# Editing a minibinder against Campylobacter methylated-DNA--protein-cysteine methyltransferase

The target was methylated-DNA--protein-cysteine methyltransferase from Campylobacter.

Target sequence: METAYIKSHIGNLKITDDDGEIIRLDFCDEFIDTSITNENLKLCVDELNLYFQGKLKTFKTKIKLSGTEFEQKVYKALLKIPYGKTATYKDIAINLGLPKAARAVGNANGKNKIPIIVPCHRVVSVTNLGGYSGGNGLETKKSLLNLEKVYL

Starting binder sequence: SPFSRGELRRMRRMLRRLIRQTQRAMRRNKREAAAQAARSDGGSEGDRAAAAALAATEERLSFLYHTLKLKLFEVEQALAQ

Computed backbone of the complex, before any changes:
């Protein structure tokens, strides 16, 4: 496993690559400037930096999804939400053929280990933004949505 | 960067001032929303319109706040180079 850090306007991010696939992205207070040997981790750092500059809308970084079969289906559906767009929890549940599972989608969304790249911030409630488990919670979600709105 | 370091420092000061002003406006709007909710019966058209106007203002202020924070970060990164 190899780790790297980036700085952003929403705080520092710790990125973990295992065998050429990203397995985690964590919000943190630490920053360690290390040389990167893994090519996928280097690509990920470069793409996240471009994303926060508004210069990247689609990630080519290789990721490895985790969790239950249901959770992974949710994350795959999230990956289809375009930059600068949102979907509701209900939209995702309907897309999965489980129209009454919006709360379970929300729970899976909150367990996402690779936020930003797997765009859990793009899922909202029908009447409001919903929740966010990463960083500074709802403020981080607002910041990510605002970034995408500014550079769309 | 197309800006001199002096220009970047002035931009940083201006952005910090604008952020503080926006935060104050957000706090005022939040207080007004709470006061409107406290005196509202929740069902009248006047109450719904007042709540909607305060929600629209909150959304505009939130957008401005996050845009300013993003621009401040960009200026600070340029100054750090």
């Amino acid at each position: 496993m190899e780790t790297a850090y980036i700085k952003s306007h929403i705080g520092n991010l710790k990125i973990t690559d295992d065998d050429g696939e990203i397995i985690r992205l964590d919000f943190c207070d630490e920053f360690i400037d290390t040389s990167i040997t893994n090519e996928n981790l280097k690509l990920c750092v470069d793409e996240l930096n471009l994303y926060f500059q508004g210069k990247l809308k689609t990630f080519k970084t290789k990721i490895k999804l985790s969790g239950t079969e249901f959770e992974q289906k949710v994350y795959k559906a999230l990956l289809k939400i375009p930059y600068g767009k949102t979907a509701t929890y209900k939209d995702i549940a309907i897309n999965l053929g489980l129209p009454k599972a919006a709360r379970a989608v929300g729970n899976a969304n909150g367990k996402n280990k690779i936020p930003i790249i797997v765009p859990c911030h793009r899922v909202v409630s029908v009447t409001n933004l919903g929740g966010y488990s990463g960083g500074n919670g709802l403020e981080t979600k607002k910041s990510l949505l605002n970034l995408e709105k500014v550079y769309l | 960067s197309p800006f001199s370091r002096g220009e970047l420092r002035r931009m940083r000061r201006m952005l910090r001032r604008l952020i503080r002003q926006t935060q104050r406006a957000m706090r005022r709007n939040k207080r007004e929303a709470a006061a409107q909710a406290a005196r509202s019966d929740g069902g009248s058209e006047g109450d719904r319109a007042a709540a909607a106007a305060l929600a629209a203002t909150e959304e505009r202020l939130s957008f401005l706040y996050h845009t300013l924070k993003l621009k401040l970060f960009e200026v600070e990164q340029a100054l750090a180079q």

All structures and binding changes described here came from computational assessment of predicted interfaces, and none was measured.

## F63Q

Binder Phe63, on helix 2, lay against target Asn146, Lys149 and Val150. Predicted binding under F63Q was improved, and the mutant became the parent sequence. Gln63 only grazed Asn146 and Lys149, so the gain came despite reduced contact. An amide may have suited these polar neighbours better than a phenyl ring.

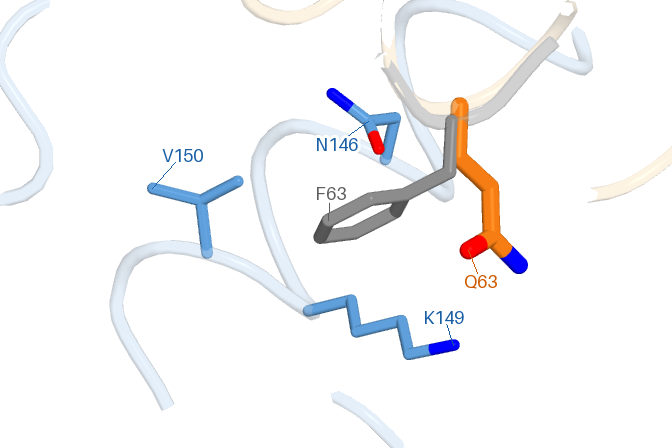
F63Q beside target Asn146, Lys149 and Val150, with the old side chain gray, the new one orange and target residues blue. Each close-up shows one of several predicted models, with close polar atoms joined by dashes; the text counts only contacts that most of the models share.

## S62Y/Q63R/H66L

Binder Ser62 brushed target Lys142, and Gln63 brushed Asn146 and Lys149. Binder His66 hydrogen-bonded to target Glu139 and rested against it, Lys142, Ser143 and Asn146. The mutant was dropped, being predicted to bind far worse. No reliable pose emerged. Leucine could not have kept the hydrogen bond, but the other edits may also have contributed.

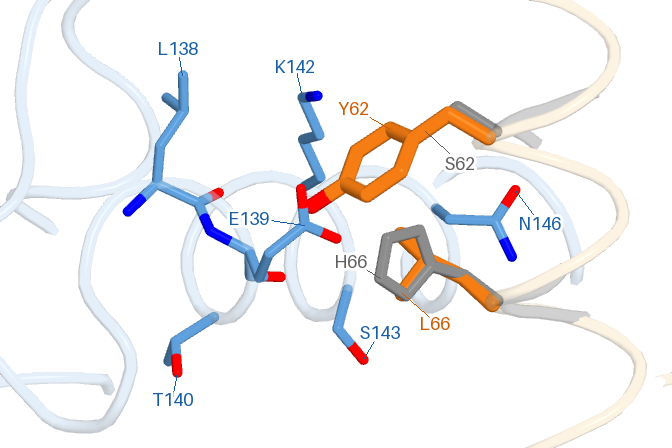
H66L and S62Y laid onto the parent's pose, with target Leu138, Glu139, Thr140, Lys142, Ser143 and Asn146.

## H66Y/F73W/E74L

Binder His66 bonded to target Glu139, Phe73 covered the target's Lys7, Ser8 and His9, and Glu74 hydrogen-bonded to target Tyr151. The mutant's predicted affinity decreased. Tyr66 kept the Glu139 bond, and Trp73 bonded to the Ser8 backbone but left Lys7. Leu74 scarcely reached Tyr151, which also lost its contact with binder Leu70. The larger rings may have shifted the helix, though no edit was isolated.

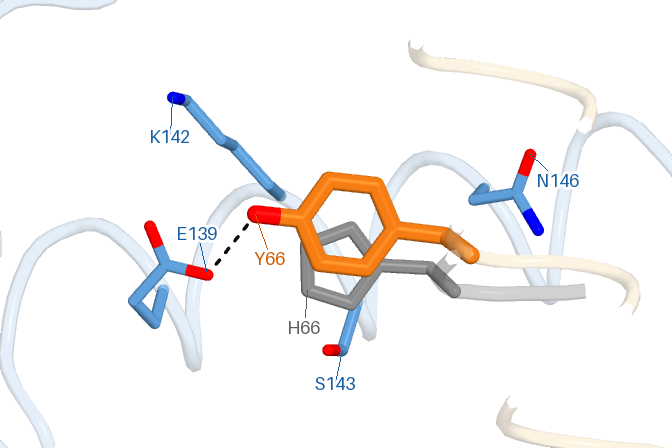
H66Y with target Glu139, Lys142, Ser143 and Asn146.

## S62W

Binder Ser62 made only glancing contact with target Lys142. Next to the parent sequence, the S62W mutant was predicted to bind worse. It could not be placed with confidence; perhaps the bulky indole was hard to accommodate in this background.

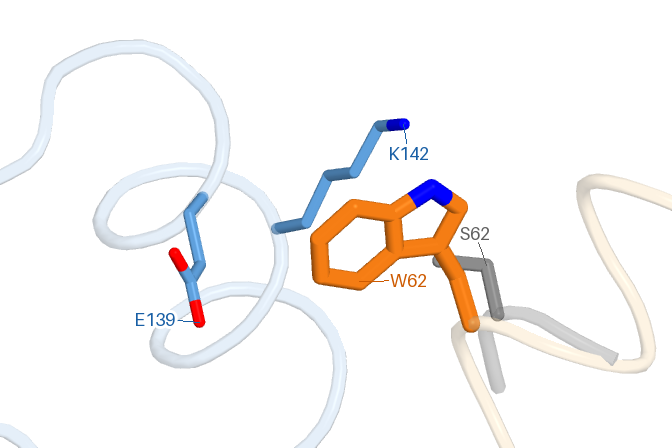
S62W with target Glu139 and Lys142.

## H66N/F73Q

Binder His66 met the target helix bearing Glu139, while Phe73 met target residues Lys7 to His9. Relative to the parent sequence, H66N/F73Q was expected to bind far worse. Its position on the target was uncertain. Exchanging both rings for amides probably removed packing surface, although their separate effects were unknown.

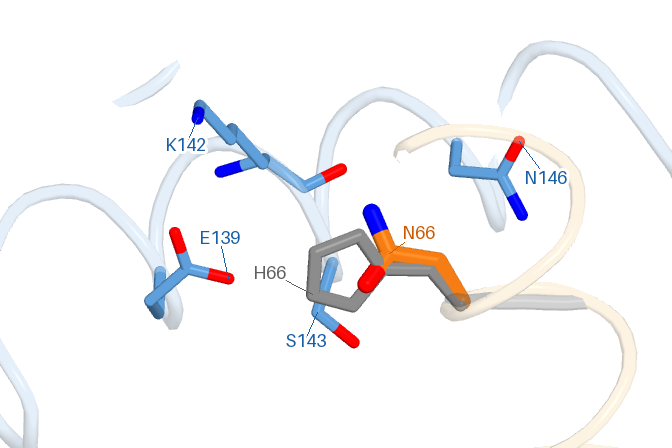
H66N laid onto the parent's pose, with target Glu139, Lys142, Ser143 and Asn146.

## L70N

Binder Leu70 nestled among target His9, Leu147 and Tyr151. Modelled binding under L70N was severely impaired, and no dependable pose remained. A short, polar amide was probably a poor match for this largely nonpolar, aromatic patch.

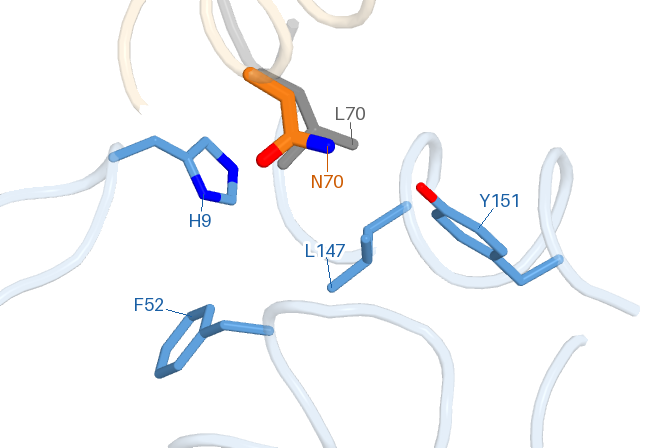
L70N with target His9, Phe52, Leu147 and Tyr151.

## F73V

Binder Phe73 lay across target Lys7, Ser8 and His9, where a strand gave way to a loop. The F73V mutant was discarded, with far worse computed binding. The complex was poorly defined. Valine presumably lacked the ring's reach and flat face, and its branching is also less favorable in a helix.

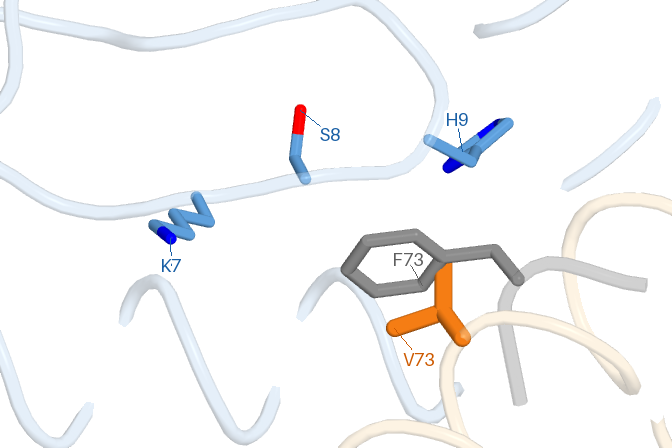
F73V with target Lys7, Ser8 and His9.

## S62N/L70F/F73N

Binder Ser62 skimmed target Lys142, Leu70 contacted target His9, Leu147 and Tyr151, and Phe73 spanned target Lys7 to His9. The mutant's predicted affinity decreased sharply, leaving no trustworthy pose. Losing the ring at position 73 could have sufficed, as F73V suggested, but crowding by Phe70 was also possible.

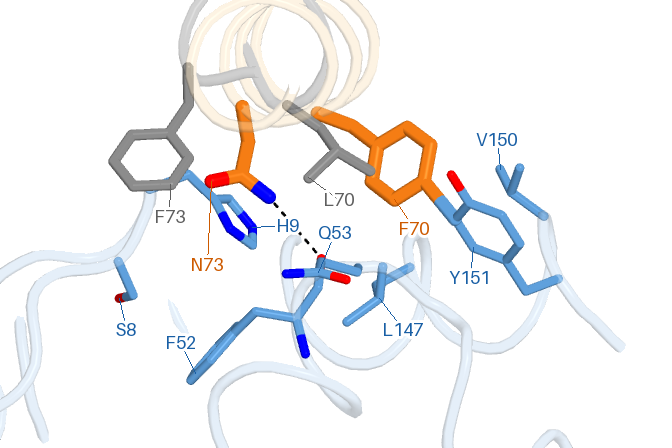
L70F and F73N with target residues including Ser8, His9, Phe52, Leu147 and Tyr151.

## E74V

Binder Glu74 hydrogen-bonded to target Tyr151. The E74V mutant was predicted to bind about as well as the parent sequence, which was retained. Val74 made no lasting target contact, suggesting that the hydrogen bond had been worth little overall.

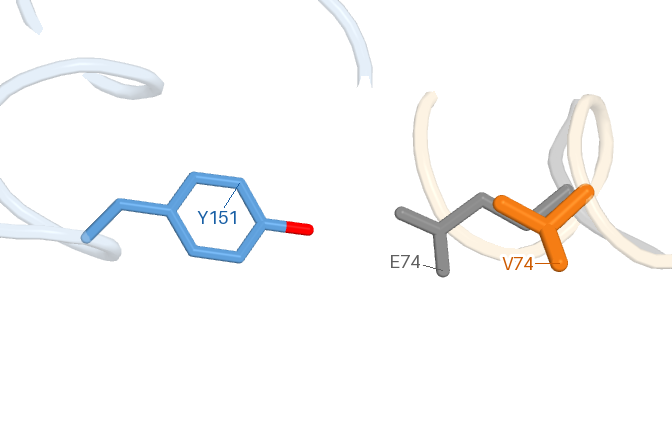
E74V with target Tyr151.

## A25E/Q63F

Binder Ala25, on helix 1, had no persistent target contact, and Gln63 lightly touched target Asn146 and Lys149. Relative to the parent sequence, A25E/Q63F was expected to bind far worse. No clear pose was found. Restoring Phe63 undid the earlier gain, but the starting binder had formed an interface with that residue, so Glu25 probably added harm, perhaps by disturbing the binder's fold.

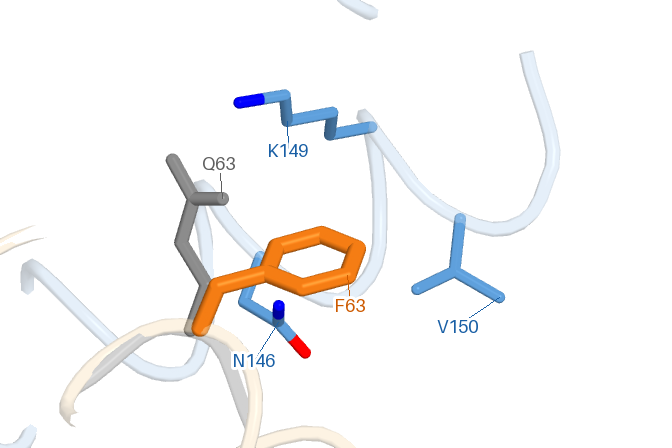
Q63F with target Asn146, Lys149 and Val150.

## L15Y

Binder Leu15, also on helix 1, made no consistent contact with the target. Computed binding under L15Y was impaired. The pose became uncertain, and the interface contacts offered no explanation.

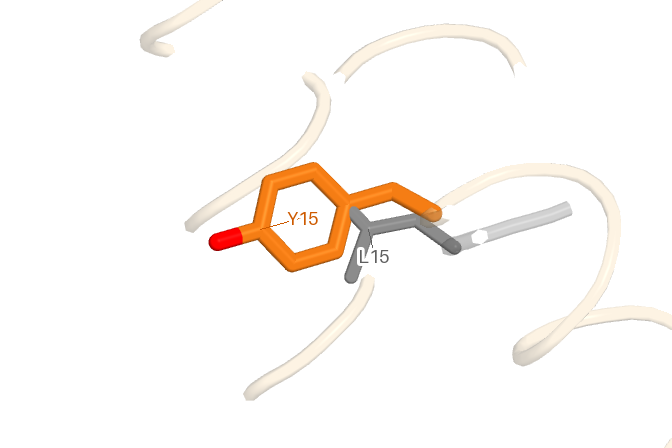
L15Y, with no target residue close enough to be drawn.

## F73W

Binder Phe73 rested on target Lys7, Ser8 and His9. The F73W mutant was a keeper: predicted to bind better, it became the parent sequence. Trp73 contacted the same residues, probably covering them more fully with its broader ring. The earlier loss with H66Y/F73W/E74L therefore seemed to arise from the accompanying edits or the combination.

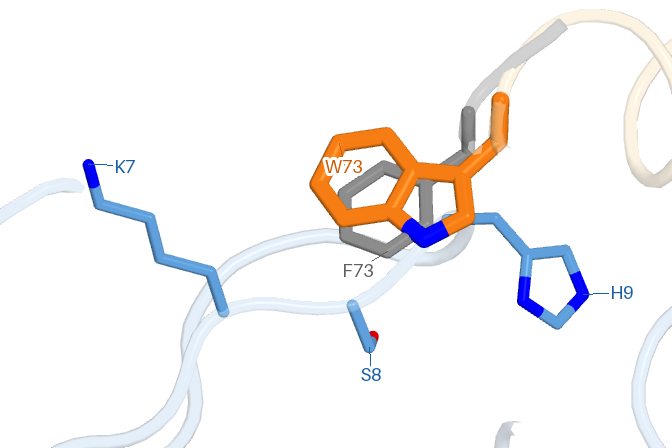
F73W with target Lys7, Ser8 and His9.

## M26Q/Q36A/S62W

Binder Met26 and Gln36, on helix 1, lacked stable target contacts, and Ser62 just reached target Lys142. The mutant's predicted affinity increased, and all three edits were carried forward. Trp62 lay against target Leu129 and Lys142, and binder Gln63 gained a backbone hydrogen bond to target Asn146. Gln26 and Ala36 stayed off the interface.

An indole plausibly suited the hydrocarbon surfaces of leucine and lysine. Yet S62W alone had been unfavorable, so any benefit apparently depended on Trp73, the helix 1 edits, or both.

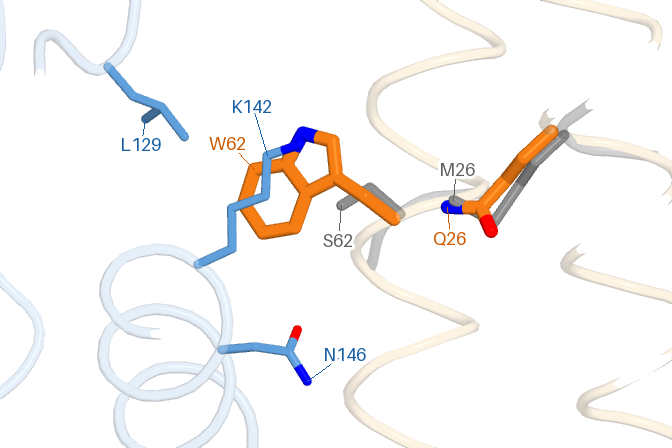
S62W and M26Q with target Leu129, Lys142 and Asn146.

## L70H

Binder Leu70 still sat among target His9, Leu147 and Tyr151. Next to the parent sequence, the L70H mutant was predicted to bind far worse. It had no well-defined pose. As with asparagine, the cost may have been burial of polar atoms without adequate compensation.

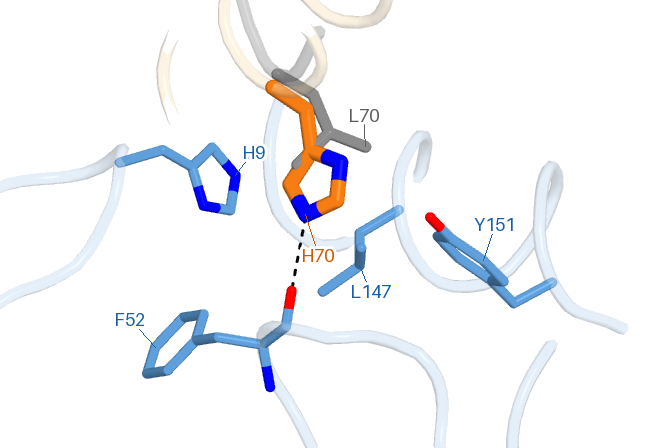
L70H with target His9, Phe52, Leu147 and Tyr151.

## L70H/E74L

Binder Leu70 contacted target His9, Leu147 and Tyr151, while Glu74, one helical turn away, bonded to the same tyrosine. Relative to the parent sequence, L70H/E74L was expected to bind better, and both edits were kept. His70 preserved leucine's contacts and added a hydrogen bond to the backbone of target Phe52. Leu74 only brushed Tyr151.

Since E74L alone distinguished this mutant from the preceding one, histidine's value depended on its neighbour. Glu74 may have diverted the imidazole, whereas leucine left it free to reach the target backbone.

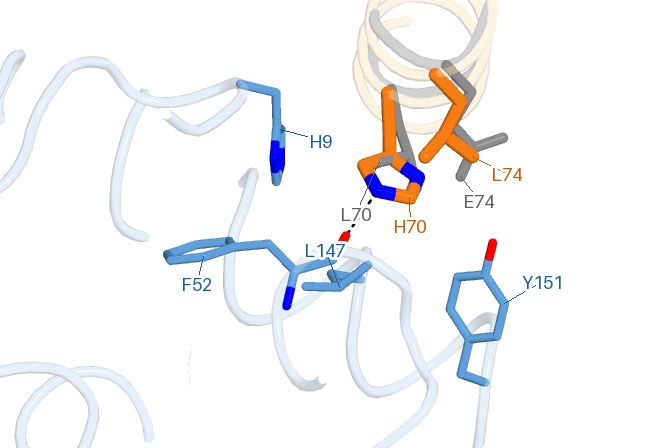
L70H and E74L with target His9, Phe52, Leu147 and Tyr151.

## H66Q

Binder His66 bonded to target Glu139 and lay against it, Lys142, Ser143 and Asn146. Predicted binding under H66Q was greatly impaired. Gln66 bonded to Ser143 instead, and binder Gln63 and Thr67 lost their bonds to Asn146. Binder Trp62 left target Leu129 for Ser143 and Asn146, while binder Glu59 gained a salt bridge to Lys142. These new contacts did not compensate, suggesting that the imidazole had held the surrounding interface in register.

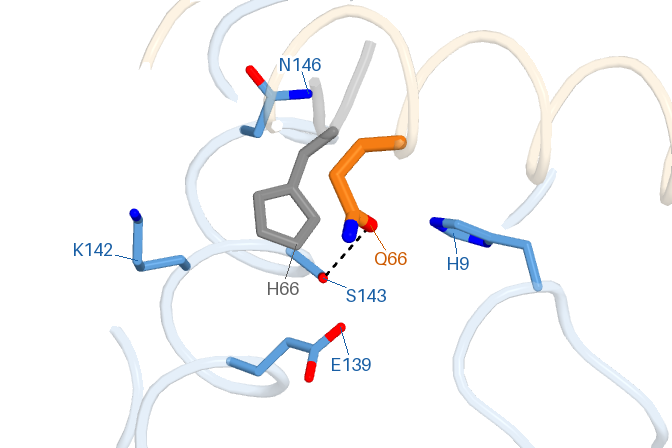
H66Q with target His9, Glu139, Lys142, Ser143 and Asn146.

## The resulting design and the target's preferences

The best design carried M26Q/Q36A/S62W/F63Q/L70H/F73W/E74L. Its interface was confidently modelled, and it was predicted to bind far better than the starting binder.

Final binder sequence: SPFSRGELRRMRRMLRRLIRQTQRAQRRNKREAAAAAARSDGGSEGDRAAAAALAATEERLWQLYHTLKHKLWLVEQALAQ

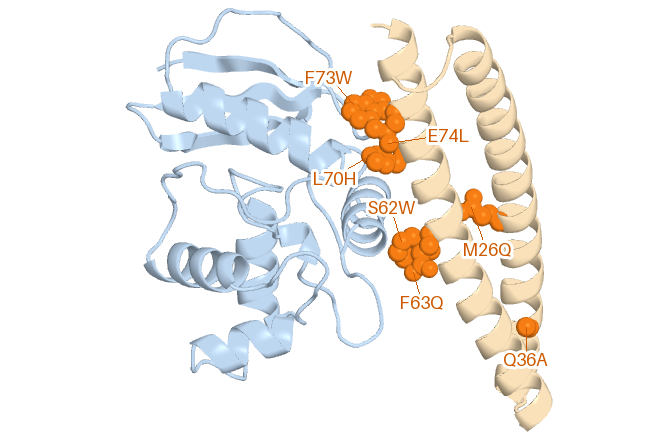
The final complex, with the target pale blue, the binder pale orange and side chains that differ from the start as orange spheres.

The predictions favored an interface carried by binder helix 2. Along the target's polar helix face, they favored His66 bonded to target Glu139, with Gln63 and Thr67 engaging target Asn146. They also favored a broad aromatic ring at position 73, best of all tryptophan, over target Ser8 and His9.

Other preferences were conditional. Binder position 70, facing target His9, Leu147 and Tyr151, accepted leucine, or histidine when Leu74 replaced the dispensable Glu74. Binder Trp62 fitted against target Leu129 and Lys142 only alongside other edits.

The predictions disfavored every mutant that replaced His66 or removed the ring at position 73, as well as lone polar edits at position 70. Helix 1 also called for care, since L15Y and probably A25E weakened modelled binding from outside the interface.